User: The target is a 4Fe-4S dicluster domain-containing protein: MASKYSFIIKVDEEKCKGCGLCIGFCPQGVLVISPRRNSKGYHPVEARFQEKCTGCLNCITICPDVAITIYRKISLDREKVKV

The starting nanobody, numbered sequentially like the target, is: EVQLQESGGGLVQAGGSLRLSCAASGRTSSILLMGWFRQAPGKEREFVAEIDWRYDNTYYADSVKGRFTISRDNAKNTVYLQMNSLKPEDTAVYYCAARTYGYYTYNYWGQGTQVTVSS

Reply: All structures and binding changes here come from a computer model's assessment of predicted interfaces, not from measurement.

User: What does the nanobody replacement N57→E in CDR2 do?

Reply: It is predicted to bind worse. N57 only grazes the target's I33 and R48, and with glutamate the model cannot place the nanobody reliably. Those faint contacts don't explain the drop. The starting design remains the current lead.

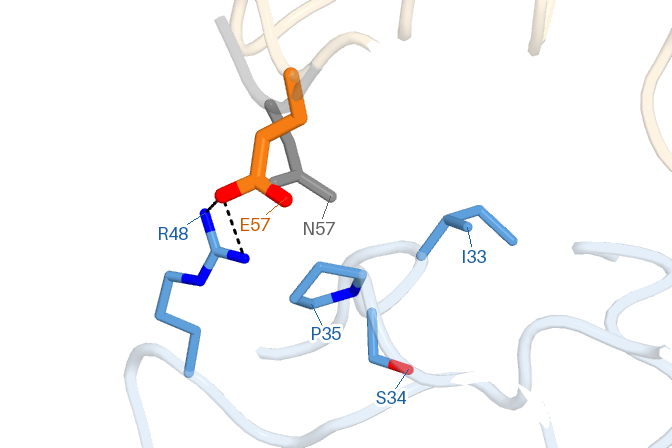
N57→E near the target's I33 and R48, with the old side chain gray, the new one orange and target residues blue. Dashes in these pictures mark polar contacts in a single prediction; the description keeps to bonds found in a majority of the models.

User: And Y101→H in CDR3?

Reply: Computed binding goes down sharply. Y101 lies against the target's G20 and helical residues I23 and G24, while the histidine design has no dependable pose. A smaller, more polar ring probably suits this nonpolar patch poorly.

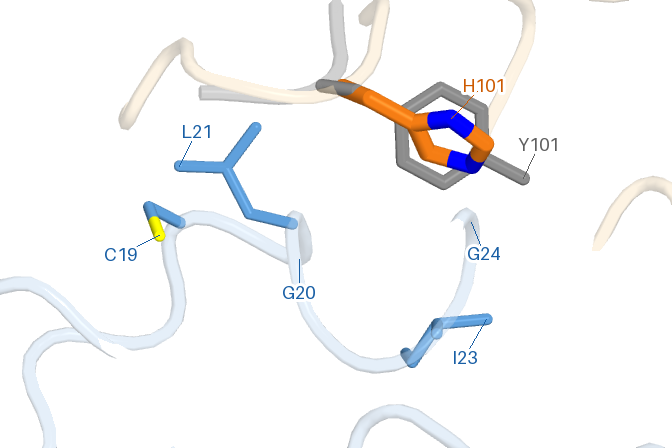
Y101→H beside the target's G20, I23 and G24.

User: What about D52→F with D56→N in CDR2?

Reply: The pair is predicted to bind worse. D52 brushes the target's V32 and I33, and D56 has no consistent partner. The new pose is uncertain, so neither replacement can be singled out.

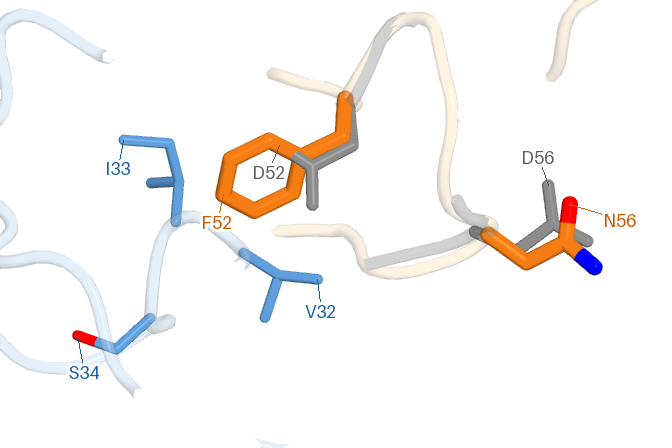
D52→F and D56→N overlaid on the starting pose, near the target's V32 and I33.

User: How about Y59→F in CDR2 with Y103→R in CDR3?

Reply: Computed binding goes up, making this the current lead. Y59 rests on the target's H43, whereas F59 also reaches S34 and P35, perhaps settling more easily without the hydroxyl. Position 103 skims the target's G18 and C19 either way. The contacts point toward F59, but its effect is not isolated.

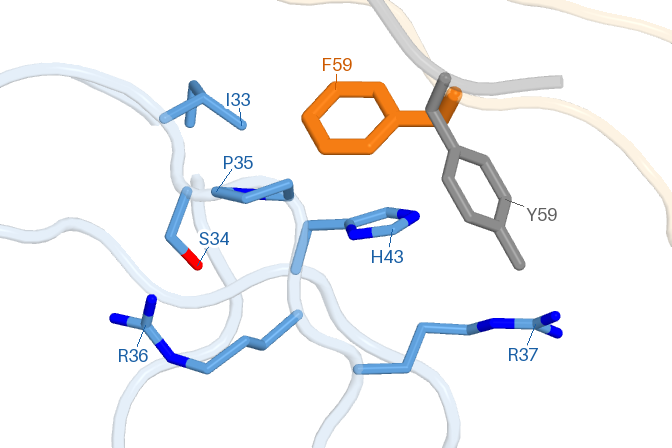
Y59→F among the target's S34, P35 and H43.

User: What happens with N57→M and Y101→F?

Reply: This design is predicted to bind far better and becomes the current lead. N57, which by now hydrogen-bonds to the target's I33 backbone, gives way to a flexible, nonpolar methionine lying on P35 and H43. F101 keeps the target's G20 and I23 but leaves G24.

Elsewhere, the nanobody's E50 and D56 gain salt bridges to the target's R37 and R48 respectively, and its Y55 meets R48. Better seating of CDR2 may explain the gain, though neither replacement can claim it alone.

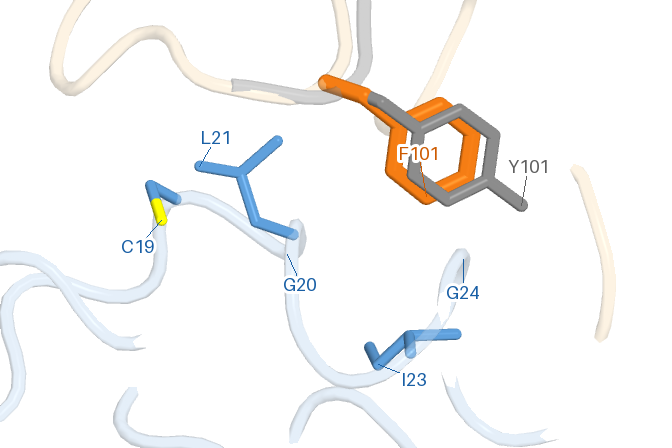
Y101→F next to the target's G20, I23 and G24.

User: What does R99→K in CDR3 do?

Reply: Computed binding goes up, and K99 joins the current lead. Arginine hydrogen-bonds to the target's G18 backbone, which lysine hardly reaches. The nanobody's framework F47 gains contact with the target's R37, while its Y55 leaves R48. A small shift in seating may help, but the local contacts don't explain the improvement.

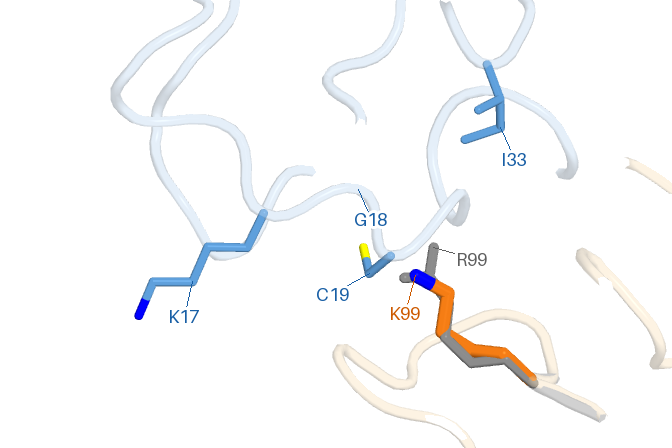
R99→K near the target's G18 and C19.

User: And E50→Q in CDR2 with K99→S?

Reply: The pair is predicted to bind far worse, with no reliable pose. E50 forms a salt bridge with the target's R37 and a hydrogen bond with H43, while K99 contributes little contact. Losing the negative charge is the likelier cause, though serine may share the blame.

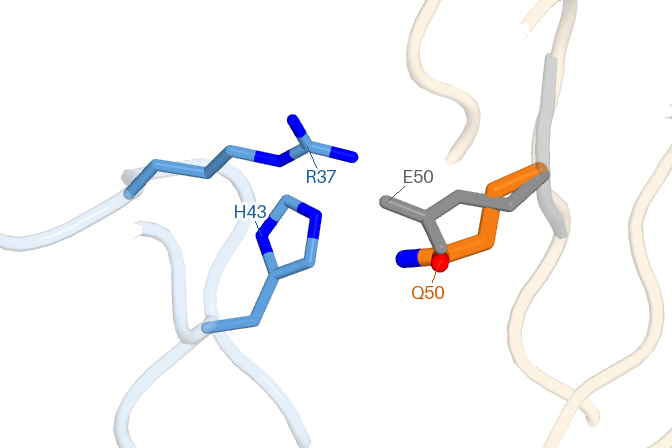
E50→Q overlaid on the current lead's pose, by the target's R37 and H43.

User: What about M57→W with F59→S?

Reply: Computed binding goes down. W57 keeps the target's P35 and H43, adds I33 and S34, and hydrogen-bonds to the I33 backbone. But S59 gives up the ring's packing on the target's R37 and H43, and the nanobody's L32, L33 and F47 each lose a contact. Those losses may outweigh what tryptophan adds.

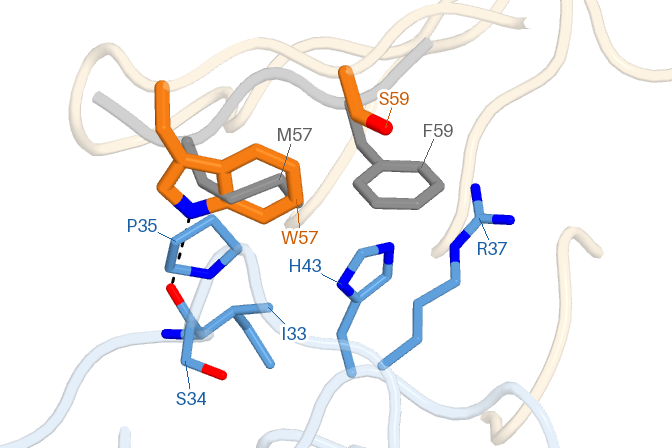
M57→W and F59→S around the target's I33, P35, R37 and H43.

User: How does D52→F do on its own?

Reply: It is predicted to bind far worse. D52 sits at the edge of the target's I33, and phenylalanine leaves the pose unresolved. There may be no room for a ring, or the aspartate may support the shape of CDR2.

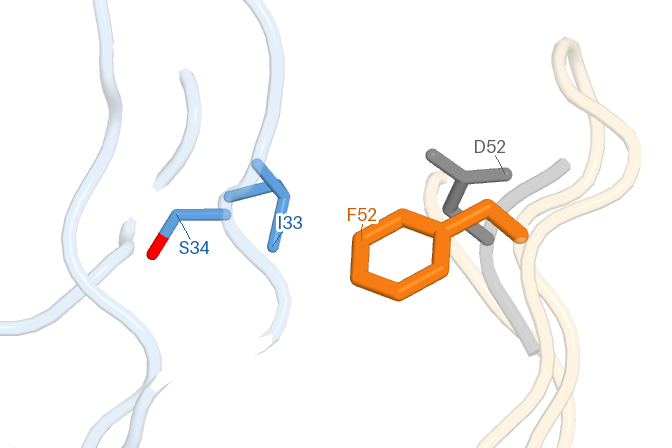
D52→F near the target's I33 and S34.

User: And G102→L in CDR3?

Reply: Computed binding drops steeply, and no convincing pose emerges. G102 makes a backbone-to-backbone hydrogen bond with the target's C19. Glycine probably permits a close approach or loop shape that leucine disturbs.

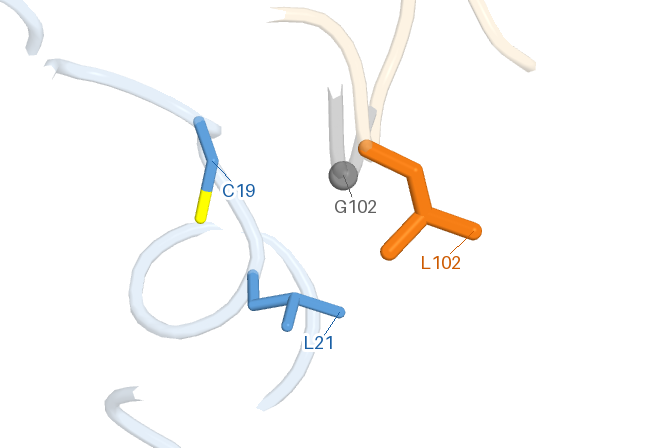
G102→L beside the target's C19 and L21.

User: What about F59→W with F101→Y?

Reply: Computed binding is about unchanged, so the current lead stays. Position 59 still covers the target's R37 and H43, and position 101 still covers G20 and I23. Both sites seem to accept another large aromatic ring, unless opposing effects cancel.

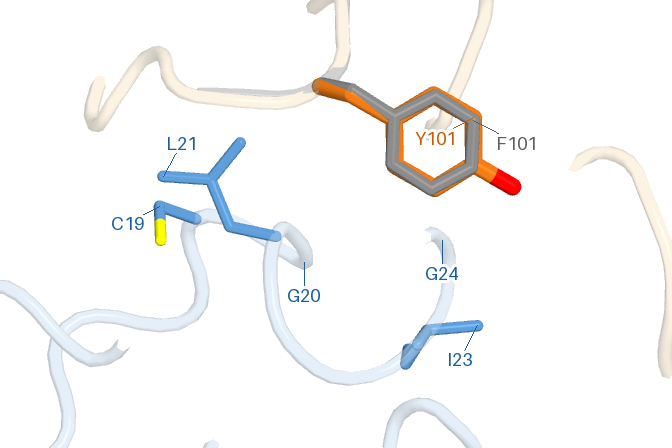
F101→Y against the target's G20 and I23.

User: What does G102→H do?

Reply: It is predicted to bind far worse. Histidine keeps the backbone bond to the target's C19 and adds packing on L21, while the nanobody's F47 loses the target's R37. Together with the leucine result, this suggests that a bulky side chain here strains the loop or its seating, even when it finds new contacts.

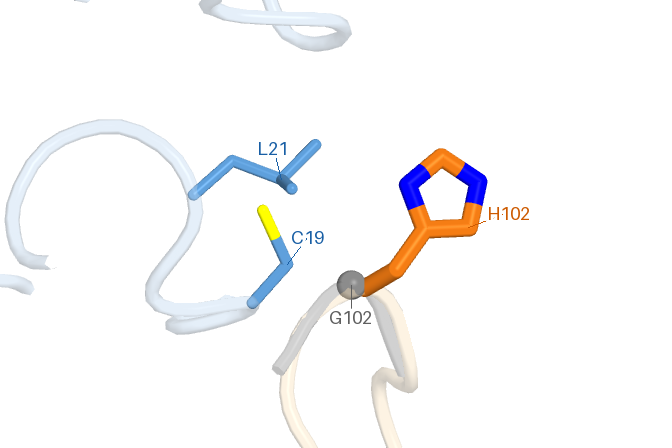
G102→H by the target's C19 and L21.

User: And Y55→F with D56→N in CDR2?

Reply: Computed binding goes down a long way. F55 keeps the target's V32 and adds F49, but neutral N56 loses the salt bridge to R48, and the nanobody's L33 leaves the target's I33. The missing charge is a plausible cause, although the two effects are not separated.

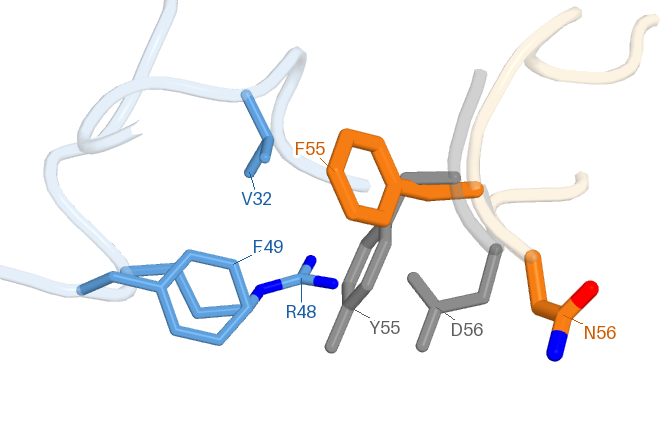
Y55→F and D56→N near the target's V32, R48 and F49.

User: What about M57→R?

Reply: Arginine is predicted to bind far worse. It leaves the target's P35 and H43 for V32 and R48, gaining a salt bridge to E46 but sitting close to the positive charge of R48. The nanobody's F47, E50 and F59 all lose their contacts with the target's R37. Repulsion and those losses probably outweigh the new bridge.

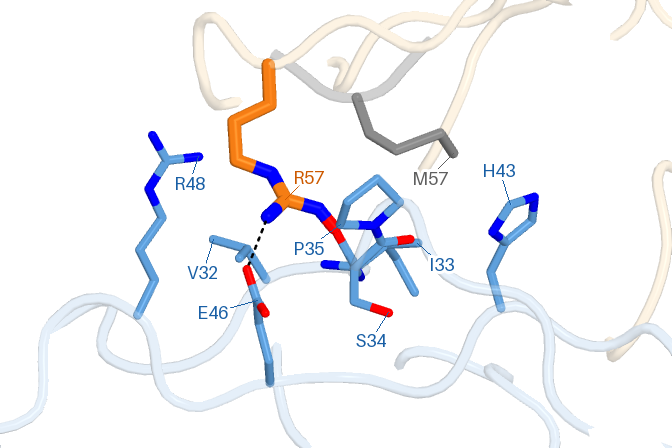
M57→R amid the target's V32, P35, E46 and R48.

User: How does E50→D fare?

Reply: Computed binding falls sharply. Aspartate keeps the charge but holds neither the target's R37 nor H43, and the nanobody's F47 and M57 lose those same partners, respectively. Being one carbon shorter, it apparently cannot span the gap.

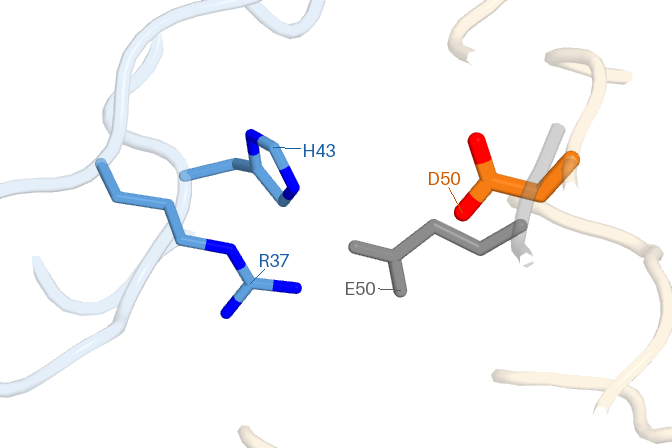
E50→D with the target's R37 and H43.

User: And L32→R in CDR1?

Reply: This design is predicted to bind far worse. Leucine nestles against the target's G20 and I33, whereas arginine yields no trustworthy pose. A long, charged side chain is probably costly to bury on this nonpolar surface.

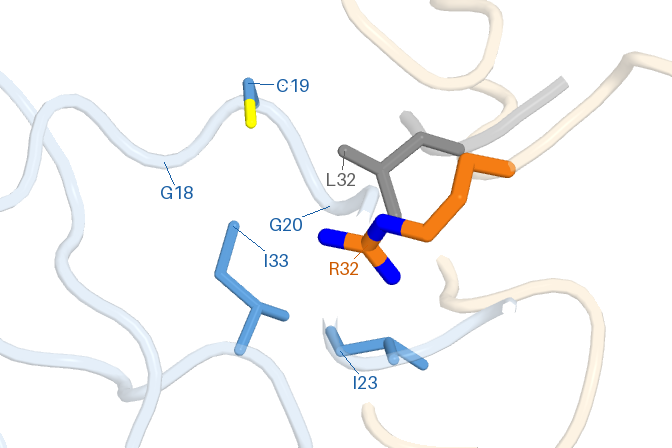
L32→R near the target's G20 and I33.

User: What happens with M57→Y?

Reply: Computed binding goes down substantially. Tyrosine keeps the target's P35 and H43, adds I33 and S34, and hydrogen-bonds to H43. However, the nanobody's E50 loses both R37 and H43, and its F47 also loses R37. The rigid ring seems to win its contacts at the expense of more valuable ones.

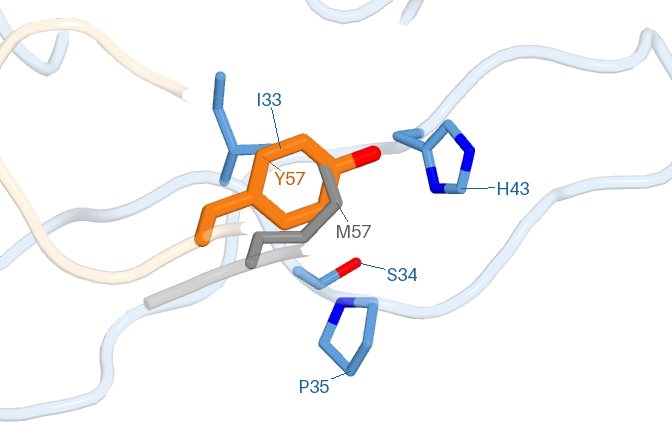
M57→Y against the target's I33, S34, P35 and H43.

User: What about F101→H with Y104→H in CDR3?

Reply: The pair is predicted to bind far worse, and its pose is uncertain. F101 covers the target's G20 and I23, while Y104 lies on K17, C19 and D65 and hydrogen-bonds to D65. Histidine at 101 is already unfavorable in the starting design, so the effect at 104 remains unclear.

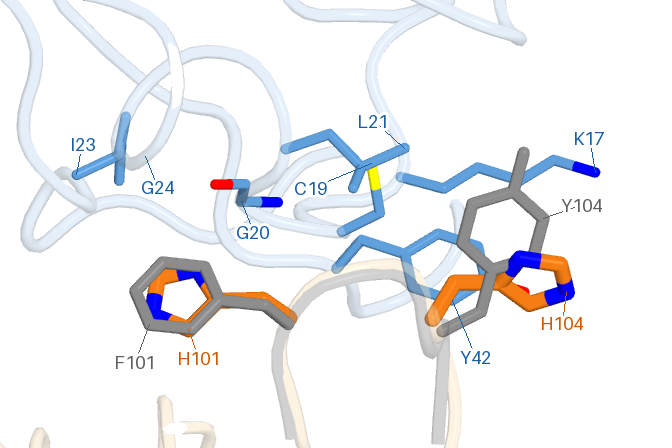
F101→H and Y104→H near the target's K17, C19, G20 and I23.

User: Which design is best overall, and what does this target want?

Reply: The best carries N57→M, Y59→F, R99→K, Y101→F and Y103→R. It is predicted to bind far better than the start, with a confidently modelled interface.

Its sequence is: EVQLQESGGGLVQAGGSLRLSCAASGRTSSILLMGWFRQAPGKEREFVAEIDWRYDMTFYADSVKGRFTISRDNAKNTVYLQMNSLKPEDTAVYYCAAKTFGRYTYNYWGQGTQVTVSS

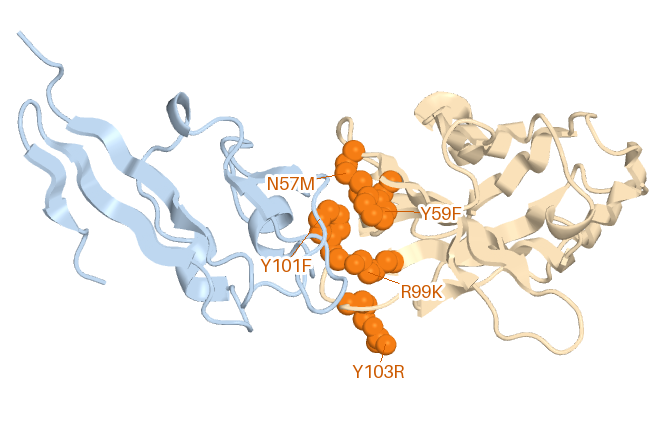
The whole final complex, target pale blue and nanobody pale orange, with side chains that differ from the start as orange spheres.

The predictions favor two acidic anchors on the nanobody: glutamate at 50, long enough to reach the target's R37 and H43, and probably aspartate at 56, facing R48. Around them, they favor flexible methionine at 57 on the target's P35 and H43, and an aromatic ring at 59 on R37 and H43, with F47 also covering R37. The nanobody's L32, L33 and Y55 supply nonpolar packing on the target's V32–I33 strand.

In CDR3, they favor lysine over arginine at 99, phenylalanine or tyrosine at 101 on the target's G20 and I23, and glycine at 102, bonded to the C19 backbone. Y104 adds packing and a hydrogen bond to the target's D65.

They disfavor arginine at 32, a shorter acid at 50, phenylalanine at 52, charges or large rings at 57, histidine at 101 and bulk at 102. Extra contacts tend not to pay when they loosen the nanobody's modelled hold on the target's R37.